# Antibody variants against a YhgA-like protein

Our target is the transposase (putative) YhgA-like domain-containing protein.

Here is its sequence: MNLKRSNEKREEYRKMYSDKESFLSLIQNFTSVSIAKELTLKNIELETSFICEYKGKEVDIIYKVFSKSGKVSHYIVLEFQTEMDTEIVPRLKSYREQIWKSFIMKKSLEEIEDKNFKLPKVIPVVLYSGPERLSRKKGILDIVESISEFSNNSSMKN

And here is our starting antibody Fv, with each chain numbered sequentially: VH: QVQLVQSGAEVKKPGASVKVSCKASGYTFLDYNMHWVRQAPGQGLEWMGRIFIELGLTKYAPRLQDRVTMTRDTSTSTVYMELSSLRSEDTAVYYCARFVRSDDDNPDDMDYWGQGTTVTVSS VL: DVVMTQSPLSLPVTLGQPASISCKSSQSVLSSDGNNYLNWFQQRPGQSPRRLIYKGSNRASGVPDRFSGSGSGTDFTLKISRVEAEDVGVYYCMQGLHFPGTFGQGTRLEIK

In silico complex, binder last:
């Protein structure tokens, strides 16, 4: 019944957080993302070169995070929720795989053989703005476990 | 102790497919990628593609993109290369190879190549 | 595709004498990371290829120090300071920066 209002809110957030300063403020002031203190306007960049999709739903926002060496060390996936979504975990896992695929496909034949090569970590941040009082963090869900699920992939070399 | 052991020689007719296996041993399979290189009789080397073993992600030479498939089975430490719609010019020795890691000072880290698999395509 | 051009294609050499093989690429293989993604391979008669040099000048493990690689960008050289009987074979350069990876046409080294 509130789909039009929900879509308008989602587009408002998407537009707002495509701005680096707004994104940085969100991450640093309202999340417990492990690298939040290391982020600067100079080491983040909106990712626009590819699209992630899961069952017809496109990813809202992806930011690249650069290490001091100039390599991409992390991706931050920002997902906006206006109502409870039971498929959020498999969707975020699917986005992570698509991000990794795009990352690997850009590497030269020799770059992926470097002993220091690492897949970038993918950090999901869910901004919940539903009408219910459960969202005490103003649209950021208490989904630390989702971030932990991504970081607990023991097959990664980091 | 690292070994790459390939499946045996194949004789095929034009239009058929071939699937060559490459079984790895002596190292941590997920830590390294696998490349396929072929060599037609009396000719030089041609890179065919690679598979990023950890994720099973492939990238193929554009000339072969529509006909080649590379897969891996982590439970058996085996990589497969399948080439479809075979032509006489696909007659070659096919090699799997684990390339050296760049910037590696470990004296045991080097290229390892399979023994090669001869595929003959004749009418 | 990046074209790798080797010269000479046939290289007869007297035992104990030096040998030099040139490889020129149609595009620079110097990456923004400062590495030249240029490799040299040796293929002895009847054997699988063997990497000798990677990143332009680094010897792979187990490669004798009589083999050396030099050059940058588009022009590269493999040198053998004193050719031995076991050095007979075909030598290939290969670039790994640009997709797809491409080999030179090969240089056949023979003992006179």

Every structure and every verdict on binding that follows comes from computation, not from experiment.

## 1. Heavy R101Y

We begin in CDR-H3 with heavy R101Y, replacing an arginine that rests against target K115. This mutation is computed to be favorable, and the candidate becomes our template, the running best on which we build.

The tyrosine lies against target E110 and E113 and hydrogen-bonds to E110. Its backbone pairs with target E113 and K115, taking over the E113 bond from heavy S102. The ring probably helps seat the two backbones side by side.

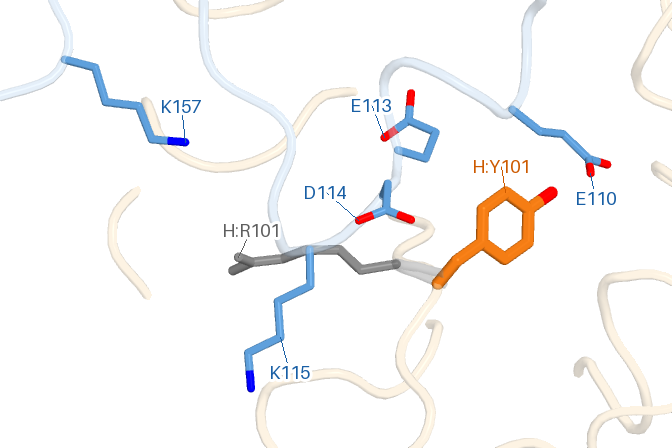
Heavy R101Y beside target E110, E113, D114 and K115, with the old side chain gray, the new one orange and target residues blue. In every panel, a dashed line is a polar contact in that particular model; the text goes by what most predictions agree on, which may be fewer bonds.

## 2. Heavy-chain partner: light H98Q

Now take light H98Q, in CDR-L3, where the histidine has no lasting contact with the target. The computed effect is neutral, so we keep the template. Glutamine finds no steady partner either, which likely explains the indifference.

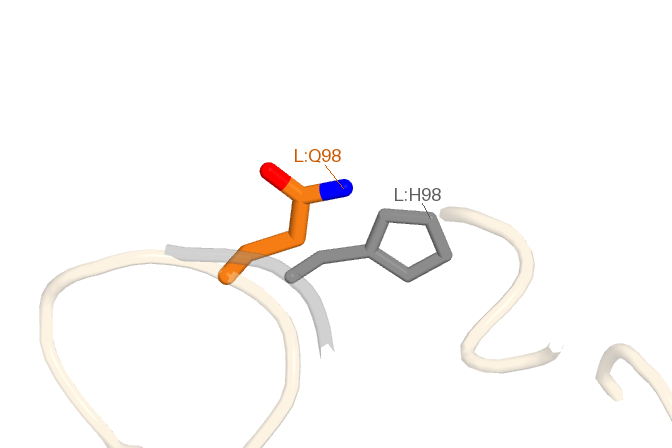
Light H98Q, with no target residue near enough to draw.

## 3. Heavy F52L

Heavy F52L changes a CDR-H2 phenylalanine nestled against target I104, I112, F117 and L119. The candidate is computed to be strongly unfavorable. Leucine still reaches the isoleucines but loses target F117 and L119. Being hydrophobic is apparently not enough here; the side chain may need the ring's breadth to span the patch.

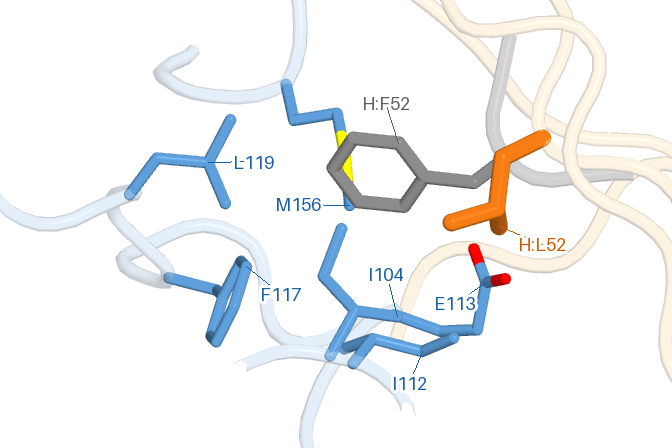
Heavy F52L among target I104, I112, F117 and L119.

## 4. Heavy F52P

With heavy F52P, proline replaces that same ring over the same hydrophobic patch. This is computed to be highly unfavorable, and the antibody cannot be placed reliably on the target. We have no new contacts to read, but proline lacks the ring's reach and may also distort the loop.

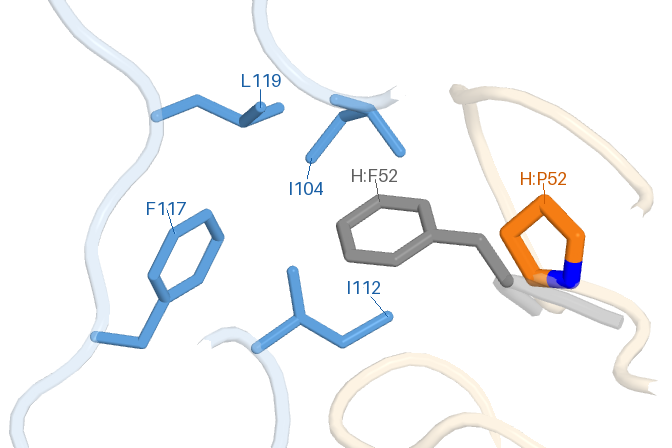
Heavy F52P overlaid on the template's pose, near target I104, I112, F117 and L119.

## 5. Heavy E54V

Further along CDR-H2, heavy E54V replaces a glutamate lying against target M156 and K157. The computed result is strongly unfavorable. Valine only grazes target S155 and M156, and heavy F52 loses touch with target I112. Glutamate's length, or its charge near a lysine, may help position this loop.

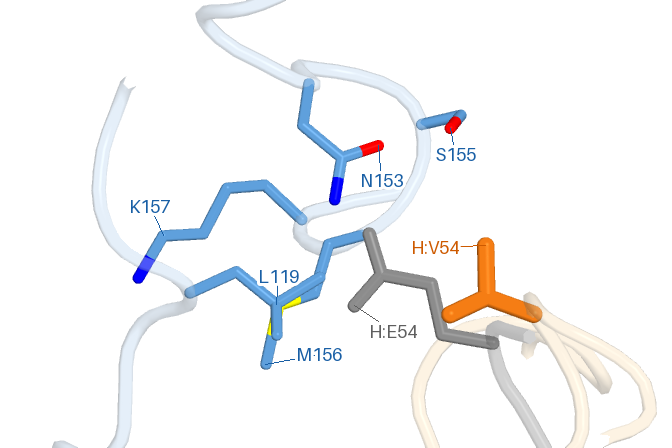
Heavy E54V near target S155, M156 and K157.

## 6. Light S31H

Let's turn to CDR-L1 and light S31H. The serine makes no consistent contact with the target. Histidine is computed to be favorable, so it joins heavy R101Y in the template. Its ring meets target E111, which suggests that the larger polar side chain bridges a gap that serine leaves open.

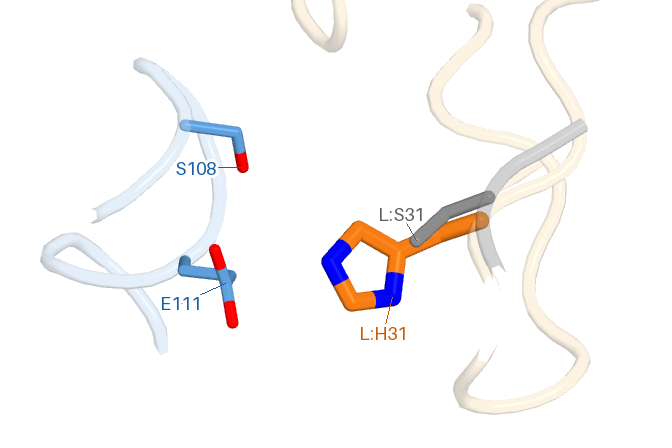
Light S31H beside target S108 and E111.

## 7. Heavy Y101F

Heavy Y101F removes the hydroxyl from a tyrosine that, in this template, contacts target E110 and E113 and pairs with the E113 backbone. The mutation is computed to be neutral, and tyrosine stays.

Phenylalanine keeps those contacts and also pairs with the backbone of target K115. We can infer that the ring and main chain matter more than the hydroxyl.

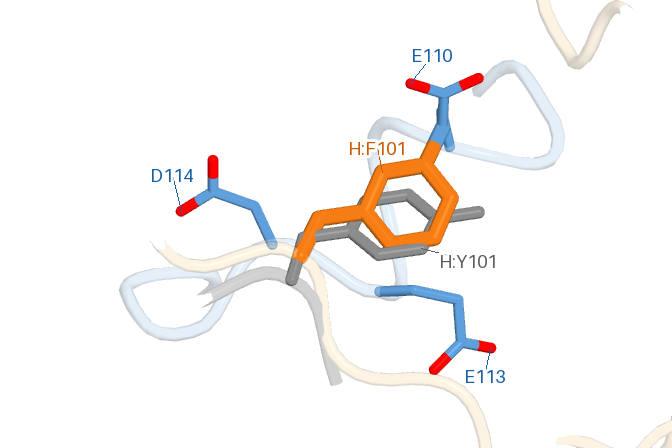
Heavy Y101F alongside target E110, E113 and D114.

## 8. Heavy S102Y

Next door, heavy S102Y puts tyrosine in place of a serine that sits against target K115. This candidate is computed to be markedly unfavorable. For all its size, tyrosine only brushes that lysine. The loop may have trouble accommodating a ring here, though the contacts alone don't explain so large an effect.

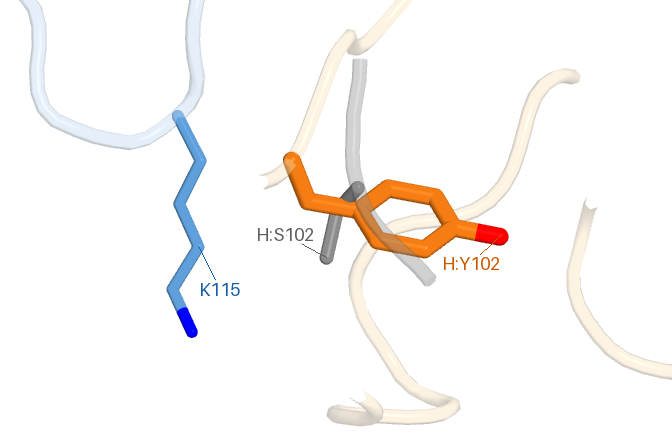
Heavy S102Y next to target K115.

## 9. Light Y37V

Light Y37V changes a CDR-L1 tyrosine that covers target S108, E110 and E111. Valine is computed to be unfavorable.

It reaches only target E110, and both light N39 and light G96 lose their hydrogen bonds to that residue, although heavy N33 gains one to the backbone of target I112. The tyrosine plausibly steadies the target's loop for its neighbors.

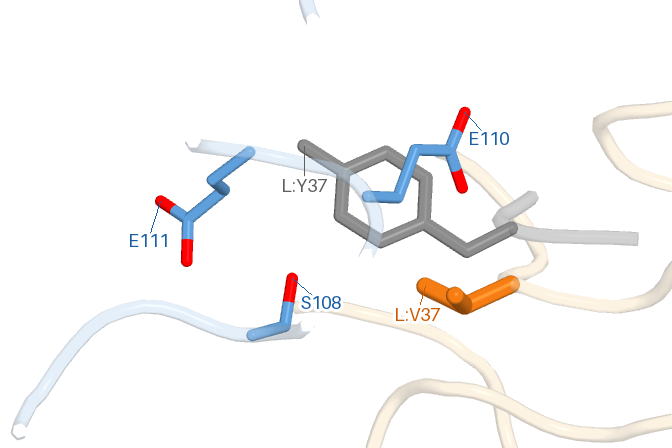
Light Y37V facing target S108, E110 and E111.

## 10. Light G96L

In CDR-L3, light G96L adds a side chain to a glycine whose backbone hydrogen-bonds to the backbones of target L109 and E110. The computed effect is strongly unfavorable.

Leucine touches target L109, but the backbone bonds disappear, and light H31 and Y37 both lose target E111. The added bulk likely prevents the main chains from lining up closely.

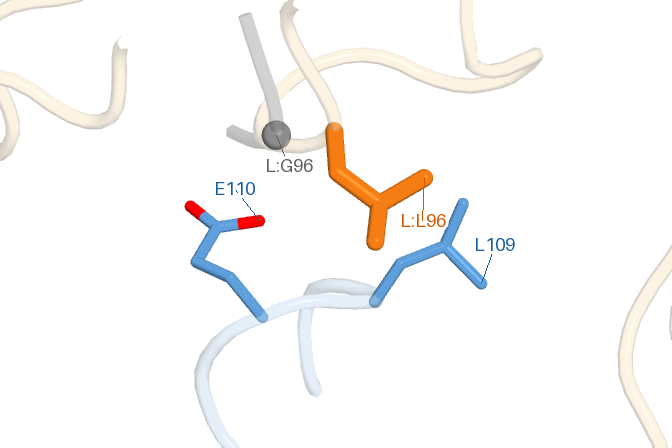
Light G96L beside target L109 and E110.

## 11. Light Y37R

What about light Y37R, where arginine replaces the tyrosine spanning target S108, E110 and E111? It is computed to be unfavorable. Arginine contacts only target E110, with no salt bridge, and light H31 loses target E111. As with valine, the missing ingredient seems to be a broad ring, and positive charge doesn't compensate.

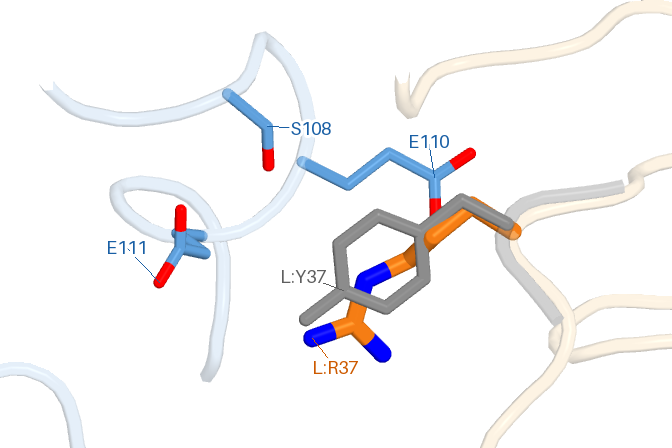
Light Y37R near target S108, E110 and E111.

## 12. Light G96K

Light G96K places lysine at the glycine that pairs with the main chain of target L109 and E110. This mutation is computed to be very unfavorable, and no dependable binding arrangement emerges. Despite the nearby target glutamates, any attraction is presumably outweighed by crowding.

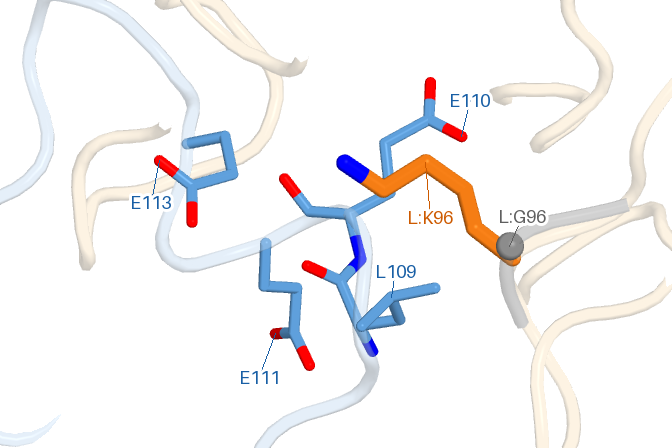
Light G96K superimposed on the template's pose, with target L109, E110, E111 and E113.

## 13. Heavy F99K

Back in CDR-H3, heavy F99K replaces a phenylalanine that just skims target E113. Lysine is computed to be strongly unfavorable, leaving the complex too uncertain for us to read its contacts. One possibility is that this position supports the antibody's own packing, where burying a charge would be costly.

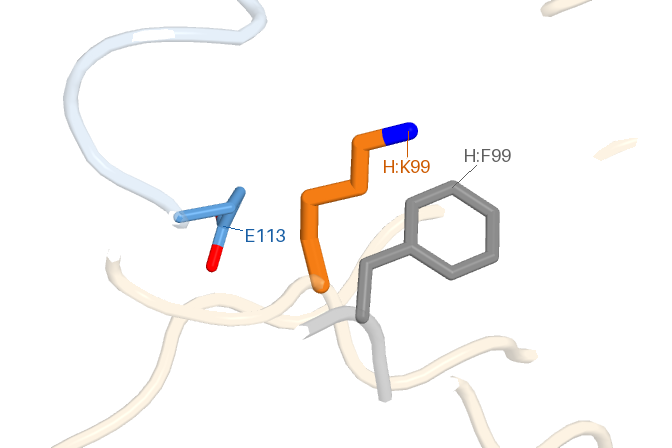
Heavy F99K laid over the template's pose, near target E113.

## 14. Light G96N

Light G96N brings a modest polar side chain to the glycine bonded to the backbones of target L109 and E110. The candidate is computed to be highly unfavorable.

Asparagine touches both residues but keeps the backbone bond only to target L109, and light N39 loses its bond to target E110. Even this much side chain appears to disturb the fit.

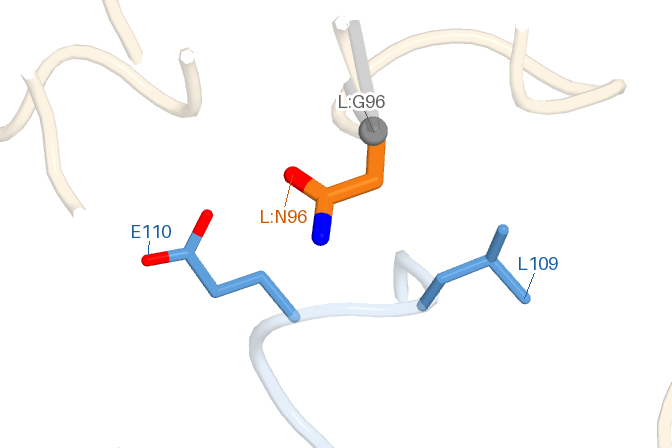
Light G96N against target L109 and E110.

## 15. Heavy F99L

Heavy F99L swaps leucine for the phenylalanine in glancing contact with target E113. The mutation is computed to be favorable, and we carry it into the template.

Leucine itself hardly touches the target, so look at its surroundings. Heavy Y101 gains a hydrogen bond to the backbone of target E110 and a contact with target D114, while light R51 forms a salt bridge with target E110. In exchange, packing is lost between heavy N33 and target E113, and between light H31 and target E111. Perhaps a smaller, still nonpolar residue lets the neighbors settle.

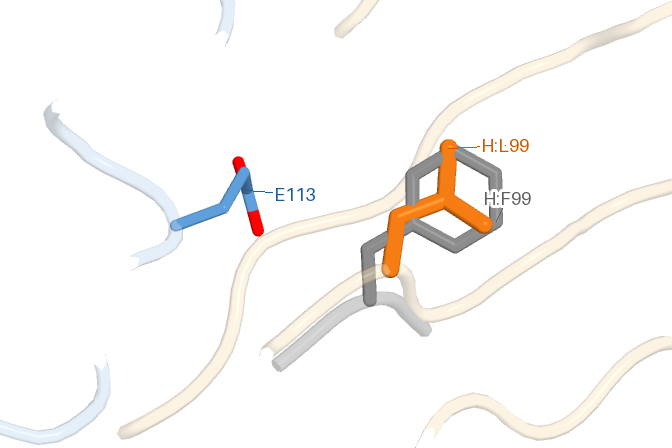
Heavy F99L next to target E113.

## 16. Light G96N with heavy L99

Here is light G96N on the template that now carries heavy L99. The glycine still pairs with the backbones of target L109 and E110. The computed outcome is strongly unfavorable, this time without a trustworthy placement of the antibody. Making heavy position 99 smaller apparently does nothing to relax the preference for glycine.

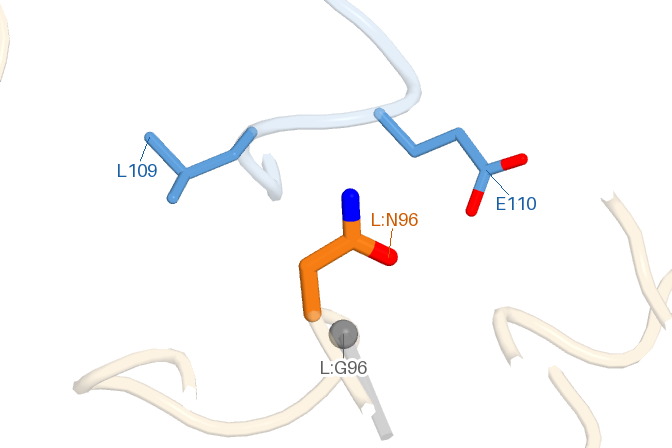
Light G96N shown with target L109 and E110.

## 17. Light N39Y

Light N39Y replaces a CDR-L1 asparagine that hydrogen-bonds to target E110. Tyrosine is computed to be very unfavorable, and the prediction settles on no reliable complex. A bulky ring probably cannot reproduce the short amide's bond and may crowd the glutamate.

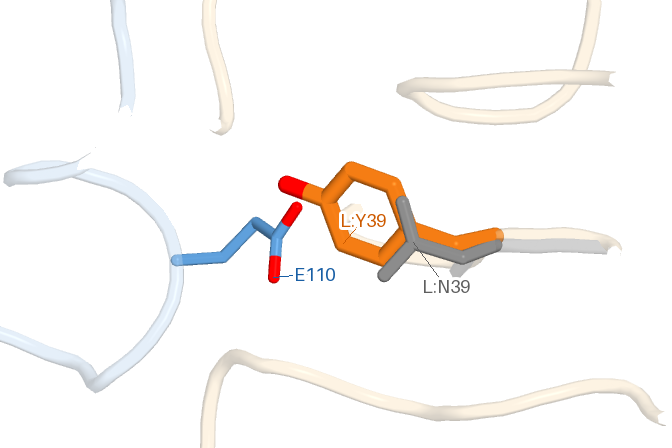
Light N39Y overlaid on the template's pose, beside target E110.

## What the predictions favor

The best candidate overall combines heavy F99L/R101Y with light S31H. It is computed to be far more favorable than the start, with a confidently predicted interface.

Here is its sequence: VH: QVQLVQSGAEVKKPGASVKVSCKASGYTFLDYNMHWVRQAPGQGLEWMGRIFIELGLTKYAPRLQDRVTMTRDTSTSTVYMELSSLRSEDTAVYYCARLVYSDDDNPDDMDYWGQGTTVTVSS VL: DVVMTQSPLSLPVTLGQPASISCKSSQSVLHSDGNNYLNWFQQRPGQSPRRLIYKGSNRASGVPDRFSGSGSGTDFTLKISRVEAEDVGVYYCMQGLHFPGTFGQGTRLEIK

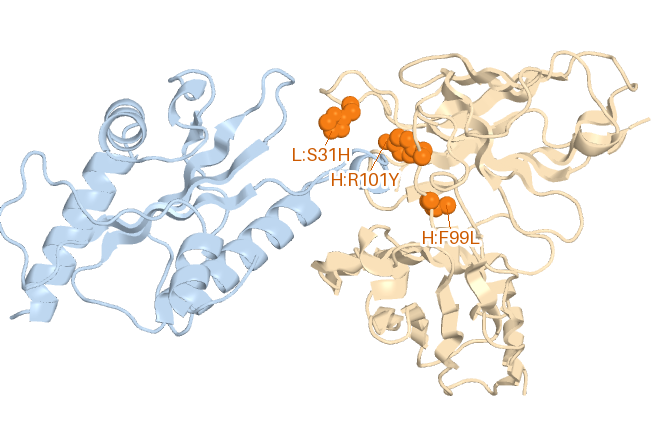
The whole final complex, with the target pale blue, the antibody pale orange, and the side chains of heavy F99L/R101Y and light S31H as orange spheres.

So what does this target want? Along its largely acidic stretch from L109 to K115, the predictions favor close backbone pairing supported by rings. That means glycine at light 96, tyrosine or phenylalanine at heavy 101, tyrosine at light 37 and histidine at light 31. Around them, they favor asparagine at light 39, serine at heavy 102 and leucine at heavy 99.

The final model also has heavy N33 and H35 hydrogen-bonding to target E113, and salt bridges from light R51, light K55 and heavy D109 to target E110, D114 and K115, respectively, though no candidate tests these antibody positions. At the hydrophobic patch of target I104, I112, F117 and L119, the predictions favor phenylalanine at heavy 52, with glutamate kept nearby at heavy 54.

For predicted binding, avoid adding bulk at light 96, light 39 or heavy 102, and avoid removing the rings at heavy 52 and light 37. And be wary of adding positive charge simply because glutamates are close: at light 37, light 96 and heavy 99, the predictions favor uncharged residues that fit.